Mutating a minibinder against an anti-anti-sigma factor

The target is an anti-anti-sigma factor from Allokutzneria albata: MIRLPLSGVLNMASAPEVLRRVHRAVASAPRGTCVVLDLDDVVLLAAAGLTTLVAARQFGRAVGVPVRFVCTQPRLVKLIRQCGLEDELPVHHDAPTAVRGLPPAPRSPQ

The starting binder has 63 residues: MDVLERGRLIVKILYHPIGNQVQAPIAIYDKEKDRYRPGELVIADTLEEARRRALEYARRILS

Co-folded model of the target and the binder:
Amino acid sequence: MIRLPLSGVLNMASAPEVLRRVHRAVASAPRGTCVVLDLDDVVLLAAAGLTTLVAARQFGRAVGVPVRFVCTQPRLVKLIRQCGLEDELPVHHDAPTAVRGLPPAPRSPQ
Amino acid sequence: MDVLERGRLIVKILYHPIGNQVQAPIAIYDKEKDRYRPGELVIADTLEEARRRALEYARRILS
């Protein structure tokens, strides 16, 4: 497991740096490794931030690296749900739970 | 997504509209090592420009 803590404001301004970090981690991940994006220090999740998280997961899927999300903040979990993104951004309350939800893929740990 | 292949290498390019830009991460798969490595991350104002630059990069990798 590779854990990437995100923090602060995720918006149009921070999106390139976030995607760059995820891109490097995902493309370099050892076989059978998942990447976990930890949102617990995120203060604000704007529309471009949500889109960036979806893009991160789509890239992981394309290269066979599962990308999972951790967040215990009820406000952010509710925001994702209200935006209709529960299926695109399945959020877990801790890393062990996020890792257990890995999908099967050529580079999947299953 | 664009996929280019030559010899031992496969280059994958994804295109993500984020805000008013297109961000295109590039991954390079090495068939002999059976692993990916990161390529360039292209950021442009349009899909056409992002794709043009990403394909140019991919061709250099595969040359």

The site is mostly helical. One stretch of the target supplies P16, L19, R20, H23 and A27, another supplies T51, T52, A55, F59, A62 and V63, and loops add M12 and R31. The binder covers this surface with its second, third and fourth strands.

Every gain, loss and unchanged result below, like every structure, is computed rather than measured. Each variant is made from, and compared with, the best design so far, called the parent sequence.

L14P replaces a leucine in the binder's second strand that rests on target F59 and A62. Computed binding goes down sharply. The proline keeps only F59, and contacts shift elsewhere along the interface. Proline has no backbone NH and restricts the chain's angles, so it probably distorts the strand here.

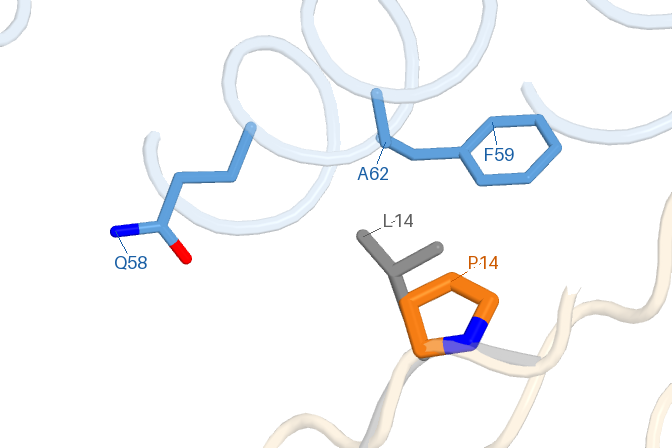
L14P beside target Q58, F59 and A62, with the old side chain in gray, the new one in orange and target residues in blue. Throughout, dashed lines are the polar contacts of just the one model drawn; the text counts only contacts that most of the models share.

Q23E+I43A changes a third-strand glutamine lying against target P16 and L19, and a fourth-strand isoleucine that also touches P16. The variant comes out far behind in the prediction. It has no reliable placement on the target. A charge beside nonpolar residues could be costly, as could shrinking the isoleucine, but the effects cannot be separated.

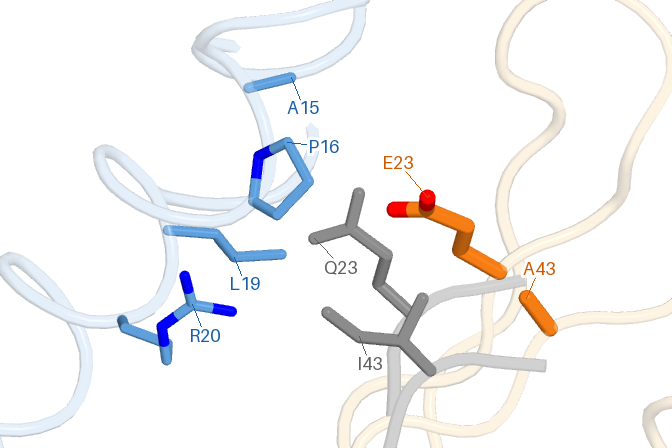
Q23E+I43A with target A15, P16, L19 and R20.

M1Q+Y36D alters the binder's first residue, which grazes target A62, and a fourth-strand tyrosine that covers target A27 and V63. The pair is predicted to be very damaging. Binder Q1 makes no lasting contact, and D36 keeps only V63. Trading a ring for a charge on a nonpolar patch seems the likelier cause, though neither mutation is tested alone.

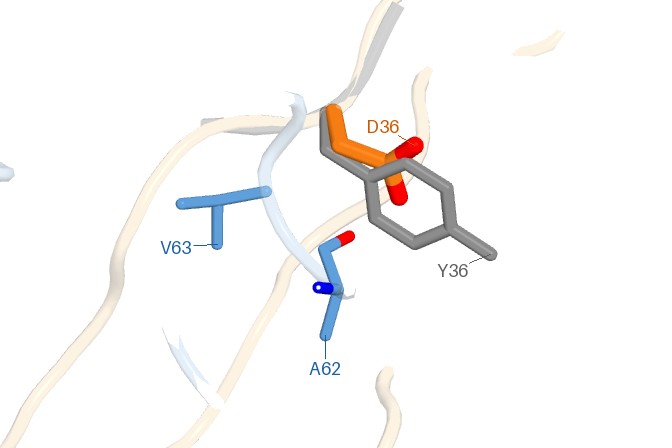
Y36D near target A62 and V63, with the old binder laid onto the new pose.

In the third strand, P25Y replaces a proline nestled against target H23 and F59. This is a much poorer predicted binder, and the model finds no convincing bound arrangement. The space between the two target rings may suit only a compact residue.

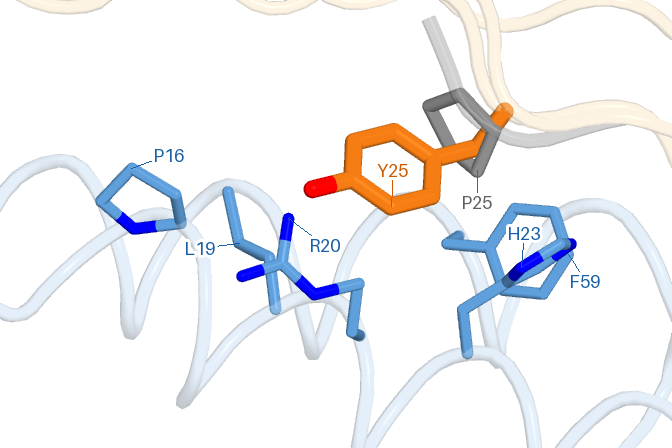
P25Y among target P16, L19, R20, H23 and F59.

Q23F puts phenylalanine in place of the glutamine over target P16 and L19. Computed binding goes up. The ring keeps both contacts and adds target M12 and A15. All of these are nonpolar, so a hydrophobic ring plausibly covers them better than an amide does. Q23F joins the parent sequence.

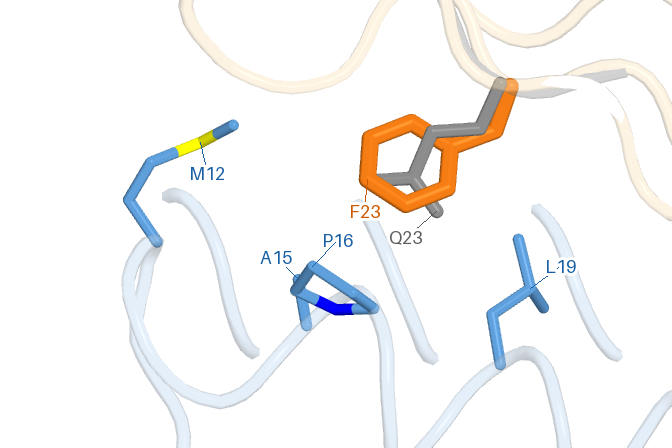
Q23F with target M12, A15, P16 and L19.

A24S+L41F changes a third-strand alanine with no persistent target contact and a fourth-strand leucine that meets target L19 and R20. The variant comes out ahead in the prediction. Binder S24 still makes no steady contact, while F41 keeps the leucine's partners and also reaches target H23. The broader ring may explain the gain, but a contribution from the serine cannot be excluded. Both mutations are carried forward.

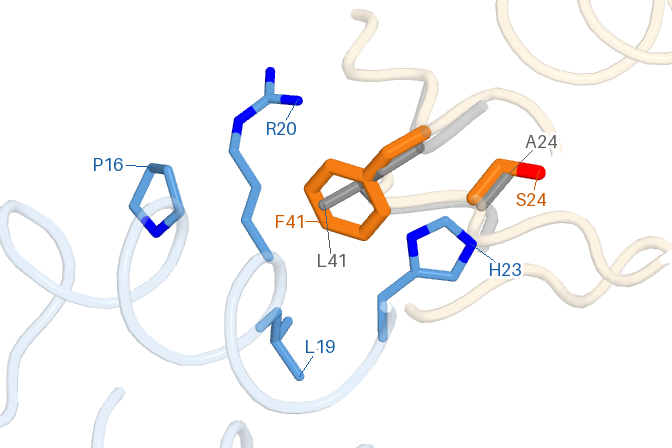
A24S+L41F with target P16, L19, R20 and H23.

P38F swaps out a fourth-strand proline that sits against target A27. It is predicted to impair binding severely. The phenylalanine touches target V26, A27 and F59, and binder H16 gains a hydrogen bond to target Q58. However, binder I18 leaves target T51, and the backbone of binder I26 loses its hydrogen bond to target H23. The ring may win its local contacts at the expense of the wider fit.

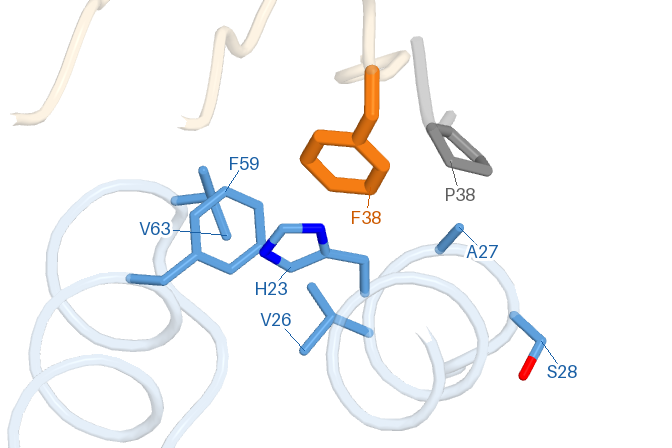
P38F among target H23, V26, A27, S28, F59 and V63.

I18H+F23I replaces a second-strand isoleucine on target A48, T51 and T52, along with the phenylalanine on target M12, A15, P16 and L19. Computed binding falls steeply, leaving no trustworthy model of the complex. One mutation adds polarity and the other removes a broad ring, and either could spoil the packing at this end of the site.

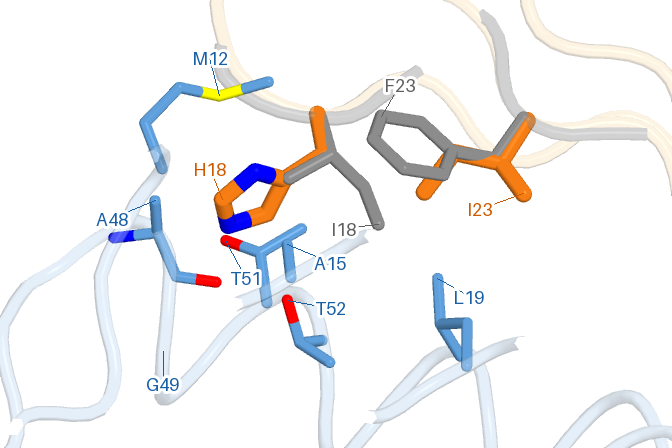
I18H+F23I laid onto the earlier design's pose, near target M12, A15, L19, A48, T51 and T52.

P38E puts an acid in place of the binder proline next to target A27. The result is a far poorer predicted binder. The glutamate lies against target H23 and R24 and forms a salt bridge with R24. That pairing apparently cannot replace what proline supplies, perhaps a backbone shape that suits this part of the strand.

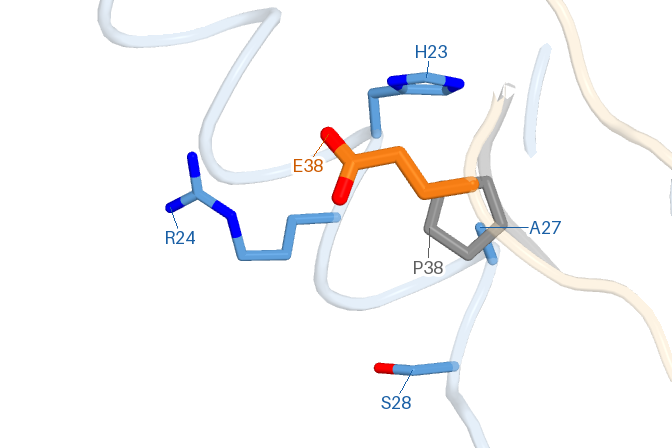
P38E with target H23, R24, A27 and S28.

One residue along, G39H gives a side chain to a glycine that only brushes target H23. The mutation is predicted to be highly damaging. The histidine contacts target H23, A27 and F59, but binder P38 comes off target A27 and the backbone hydrogen bond from binder I26 to target H23 disappears. The added bulk probably acts as a wedge.

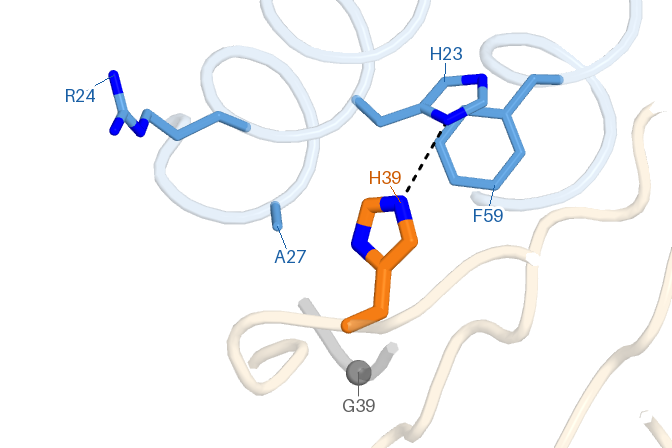
G39H with target H23, R24, A27 and F59.

F23Y+P38W adds a hydroxyl to the ring over target M12, A15, P16 and L19, and replaces the proline on target A27 with tryptophan. The variant finishes far behind in the prediction. Binder Y23 loses target M12, while W38 touches target H23 and A27. Binder I18 slips off target A48 and T52, and binder I26 again loses its hydrogen bond. Given the other results at position 38, the tryptophan could account for the drop, so the tyrosine's own effect is unknown.

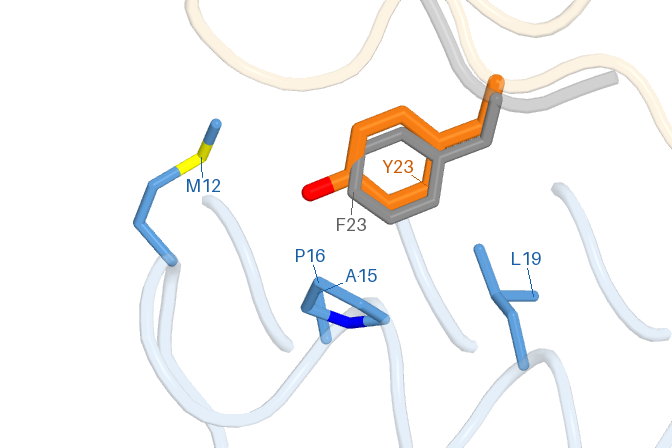
F23Y with target M12, A15, P16 and L19.

P38D exchanges the same proline, on target A27, for aspartate. Computed binding goes down a long way. The aspartate forms a salt bridge with target R24, and binder Y36 picks up target A27. Since a short side chain fares badly too, bulk alone is an unlikely explanation, and the loss of proline's constrained backbone is a better candidate.

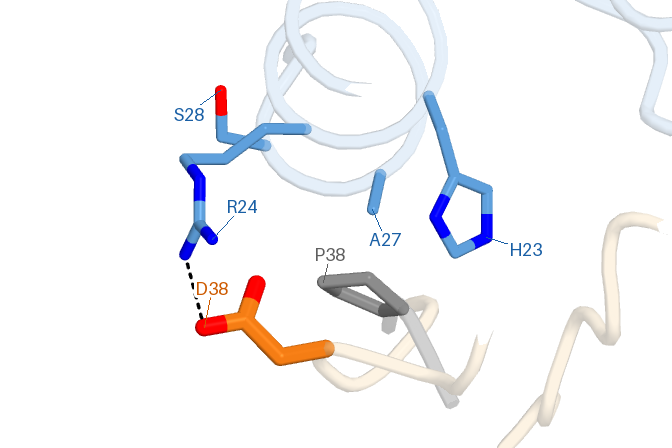
P38D with target H23, R24, A27 and S28.

A27E changes the binder's own A27, a third-strand residue facing target F59. It is predicted to impair binding greatly, and no dependable bound structure emerges. Glutamate is probably both too long and too polar for a spot where a methyl group meets an aromatic ring.

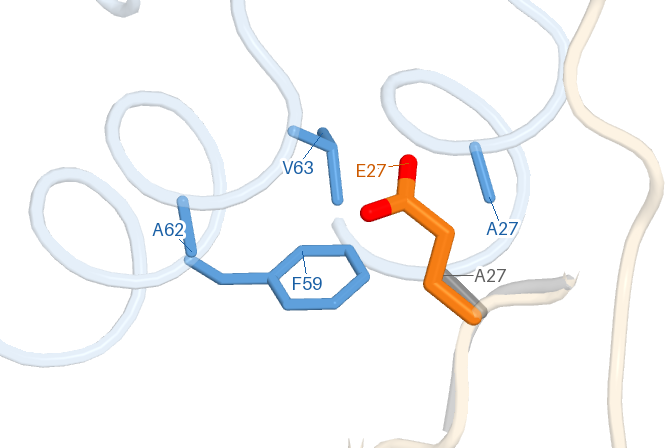
Binder A27E laid onto the earlier design's pose, with target A27, F59, A62 and V63.

R37N shortens a fourth-strand arginine that, in the current parent sequence, makes only glancing contact with target A27. The variant is a poorer predicted binder. The asparagine's backbone forms a hydrogen bond to the backbone of target A27, as the arginine's does in the starting design. These contacts do not explain the decline.

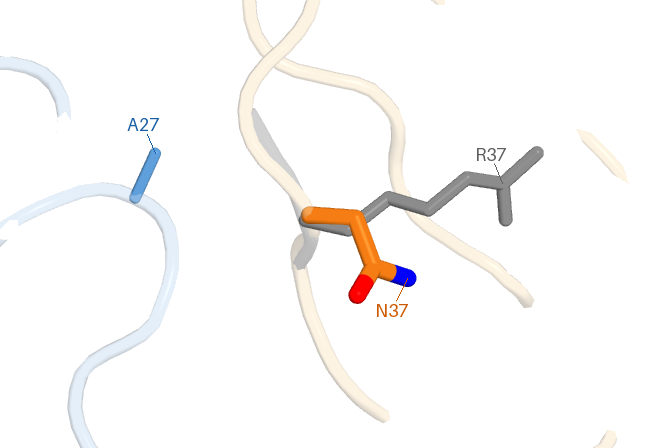
R37N beside target A27.

Y29Q replaces a third-strand tyrosine that has no consistent contact with the target. Computed binding goes down. The glutamine has none either, but binder D34 loses its salt bridge to target R31, while binder Y36 gains contact with target A27 and a hydrogen bond to the backbone of target V63. The effect looks indirect, perhaps arising from how the tyrosine supports the neighboring strand.

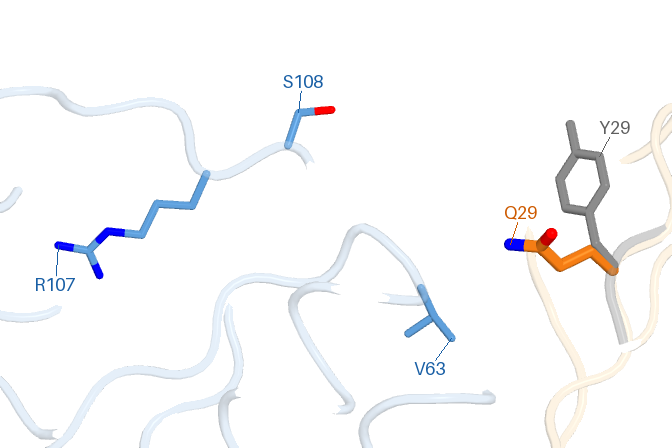
Y29Q with target V63, R107 and S108.

Back in the second strand, H16F replaces a histidine that leans on target A55. The mutation is predicted to be advantageous. Phenylalanine keeps A55 and extends to target Q58 and F59. A nonpolar side chain likely suits this face of the helix better than the polar histidine ring does. H16F enters the parent sequence.

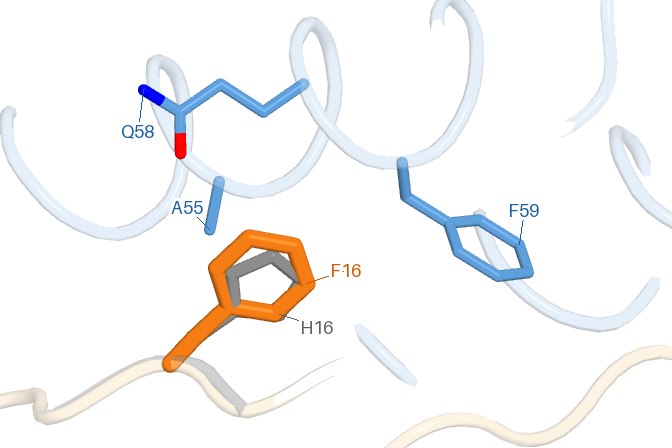
H16F with target A55, Q58 and F59.

D34A removes the fourth-strand acid that forms a salt bridge with target R31. It is predicted to be tolerated, with binding about level. The alanine hardly reaches R31, which suggests that the bridge adds little, as is common for charge pairs exposed to water. The parent sequence keeps D34.

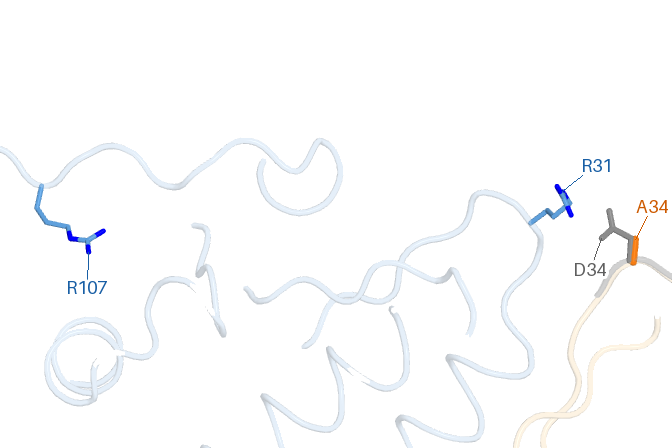
D34A with target R31 and R107.

F16L puts leucine in place of the binder ring lying across target A55, Q58 and F59. Computed binding is essentially unchanged. Leucine touches only A55, and binder I18 trades target A48 for target M12. The advantage over histidine may therefore owe more to hydrophobic character than to the ring's longer reach. F16 stays in the parent sequence.

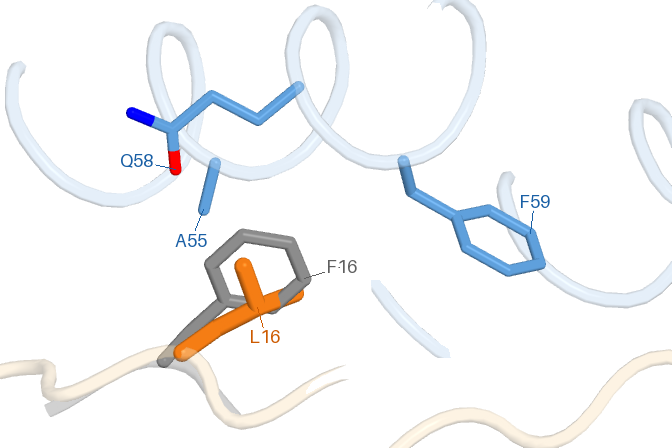
F16L with target A55, Q58 and F59.

F23W+P38F enlarges the ring over target M12, A15, P16 and L19 and replaces the proline beside target A27. The pair comes out far behind in the prediction. Binder W23 misses target M12, and F38 lies against target H23 and R24. Binder I18 loses target T52, and binder R37 loses a backbone hydrogen bond to target A27. P38F alone already causes a large predicted loss, so the tryptophan cannot be judged separately.

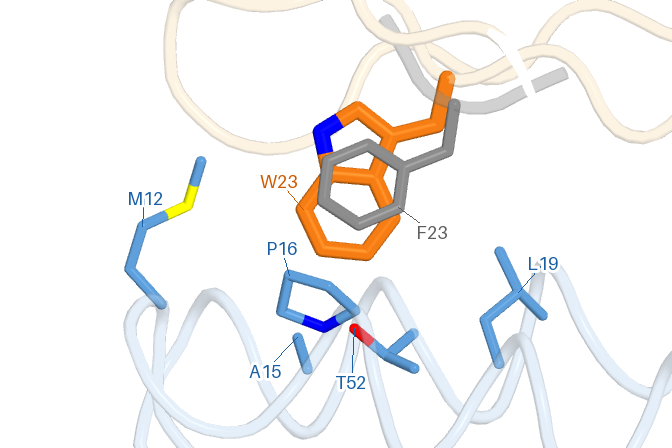
F23W with target M12, A15, P16, L19 and T52.

The best design overall carries H16F+Q23F+A24S+L41F: MDVLERGRLIVKILYFPIGNQVFSPIAIYDKEKDRYRPGEFVIADTLEEARRRALEYARRILS

It is a far better predicted binder than the starting design, and its interface is modelled with confidence.

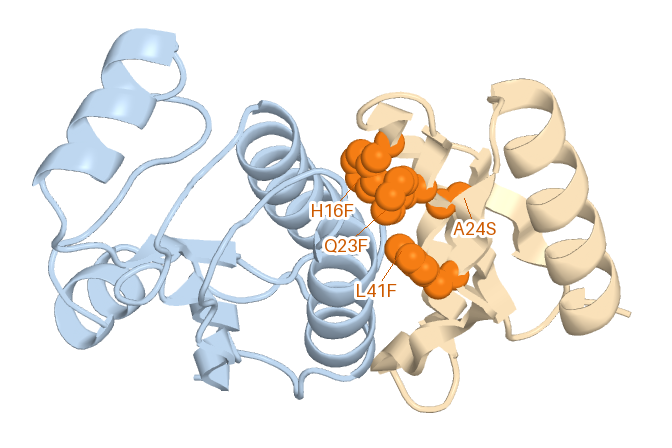
The whole final complex, with the target in pale blue, the binder in pale orange and side chains that differ from the start as orange spheres.

Against this target, the predictions favor hydrophobic side chains laid across the helices. Binder position 23 does best with phenylalanine, which spans target M12, A15, P16 and L19. Position 16 takes either phenylalanine or leucine over target A55. Phenylalanine at position 41, tested only together with S24, covers target L19, R20 and H23. Binder L14, I18, Y36 and I43 supply further nonpolar packing, although the last three are changed only in paired mutations.

Around target H23, A27 and F59, the predictions favor keeping the binder's compact P25, A27, P38 and G39, along with the backbone hydrogen bond from binder I26 to target H23. They also favor retaining binder Y29 and R37, for less obvious reasons. They disfavor proline at binder position 14, large side chains at 25, 38 and 39, and acids at 27 and 38. Salt bridges appear to offer little: the one to target R31 is dispensable in the models, and one to target R24 does not make up for losing binder P38.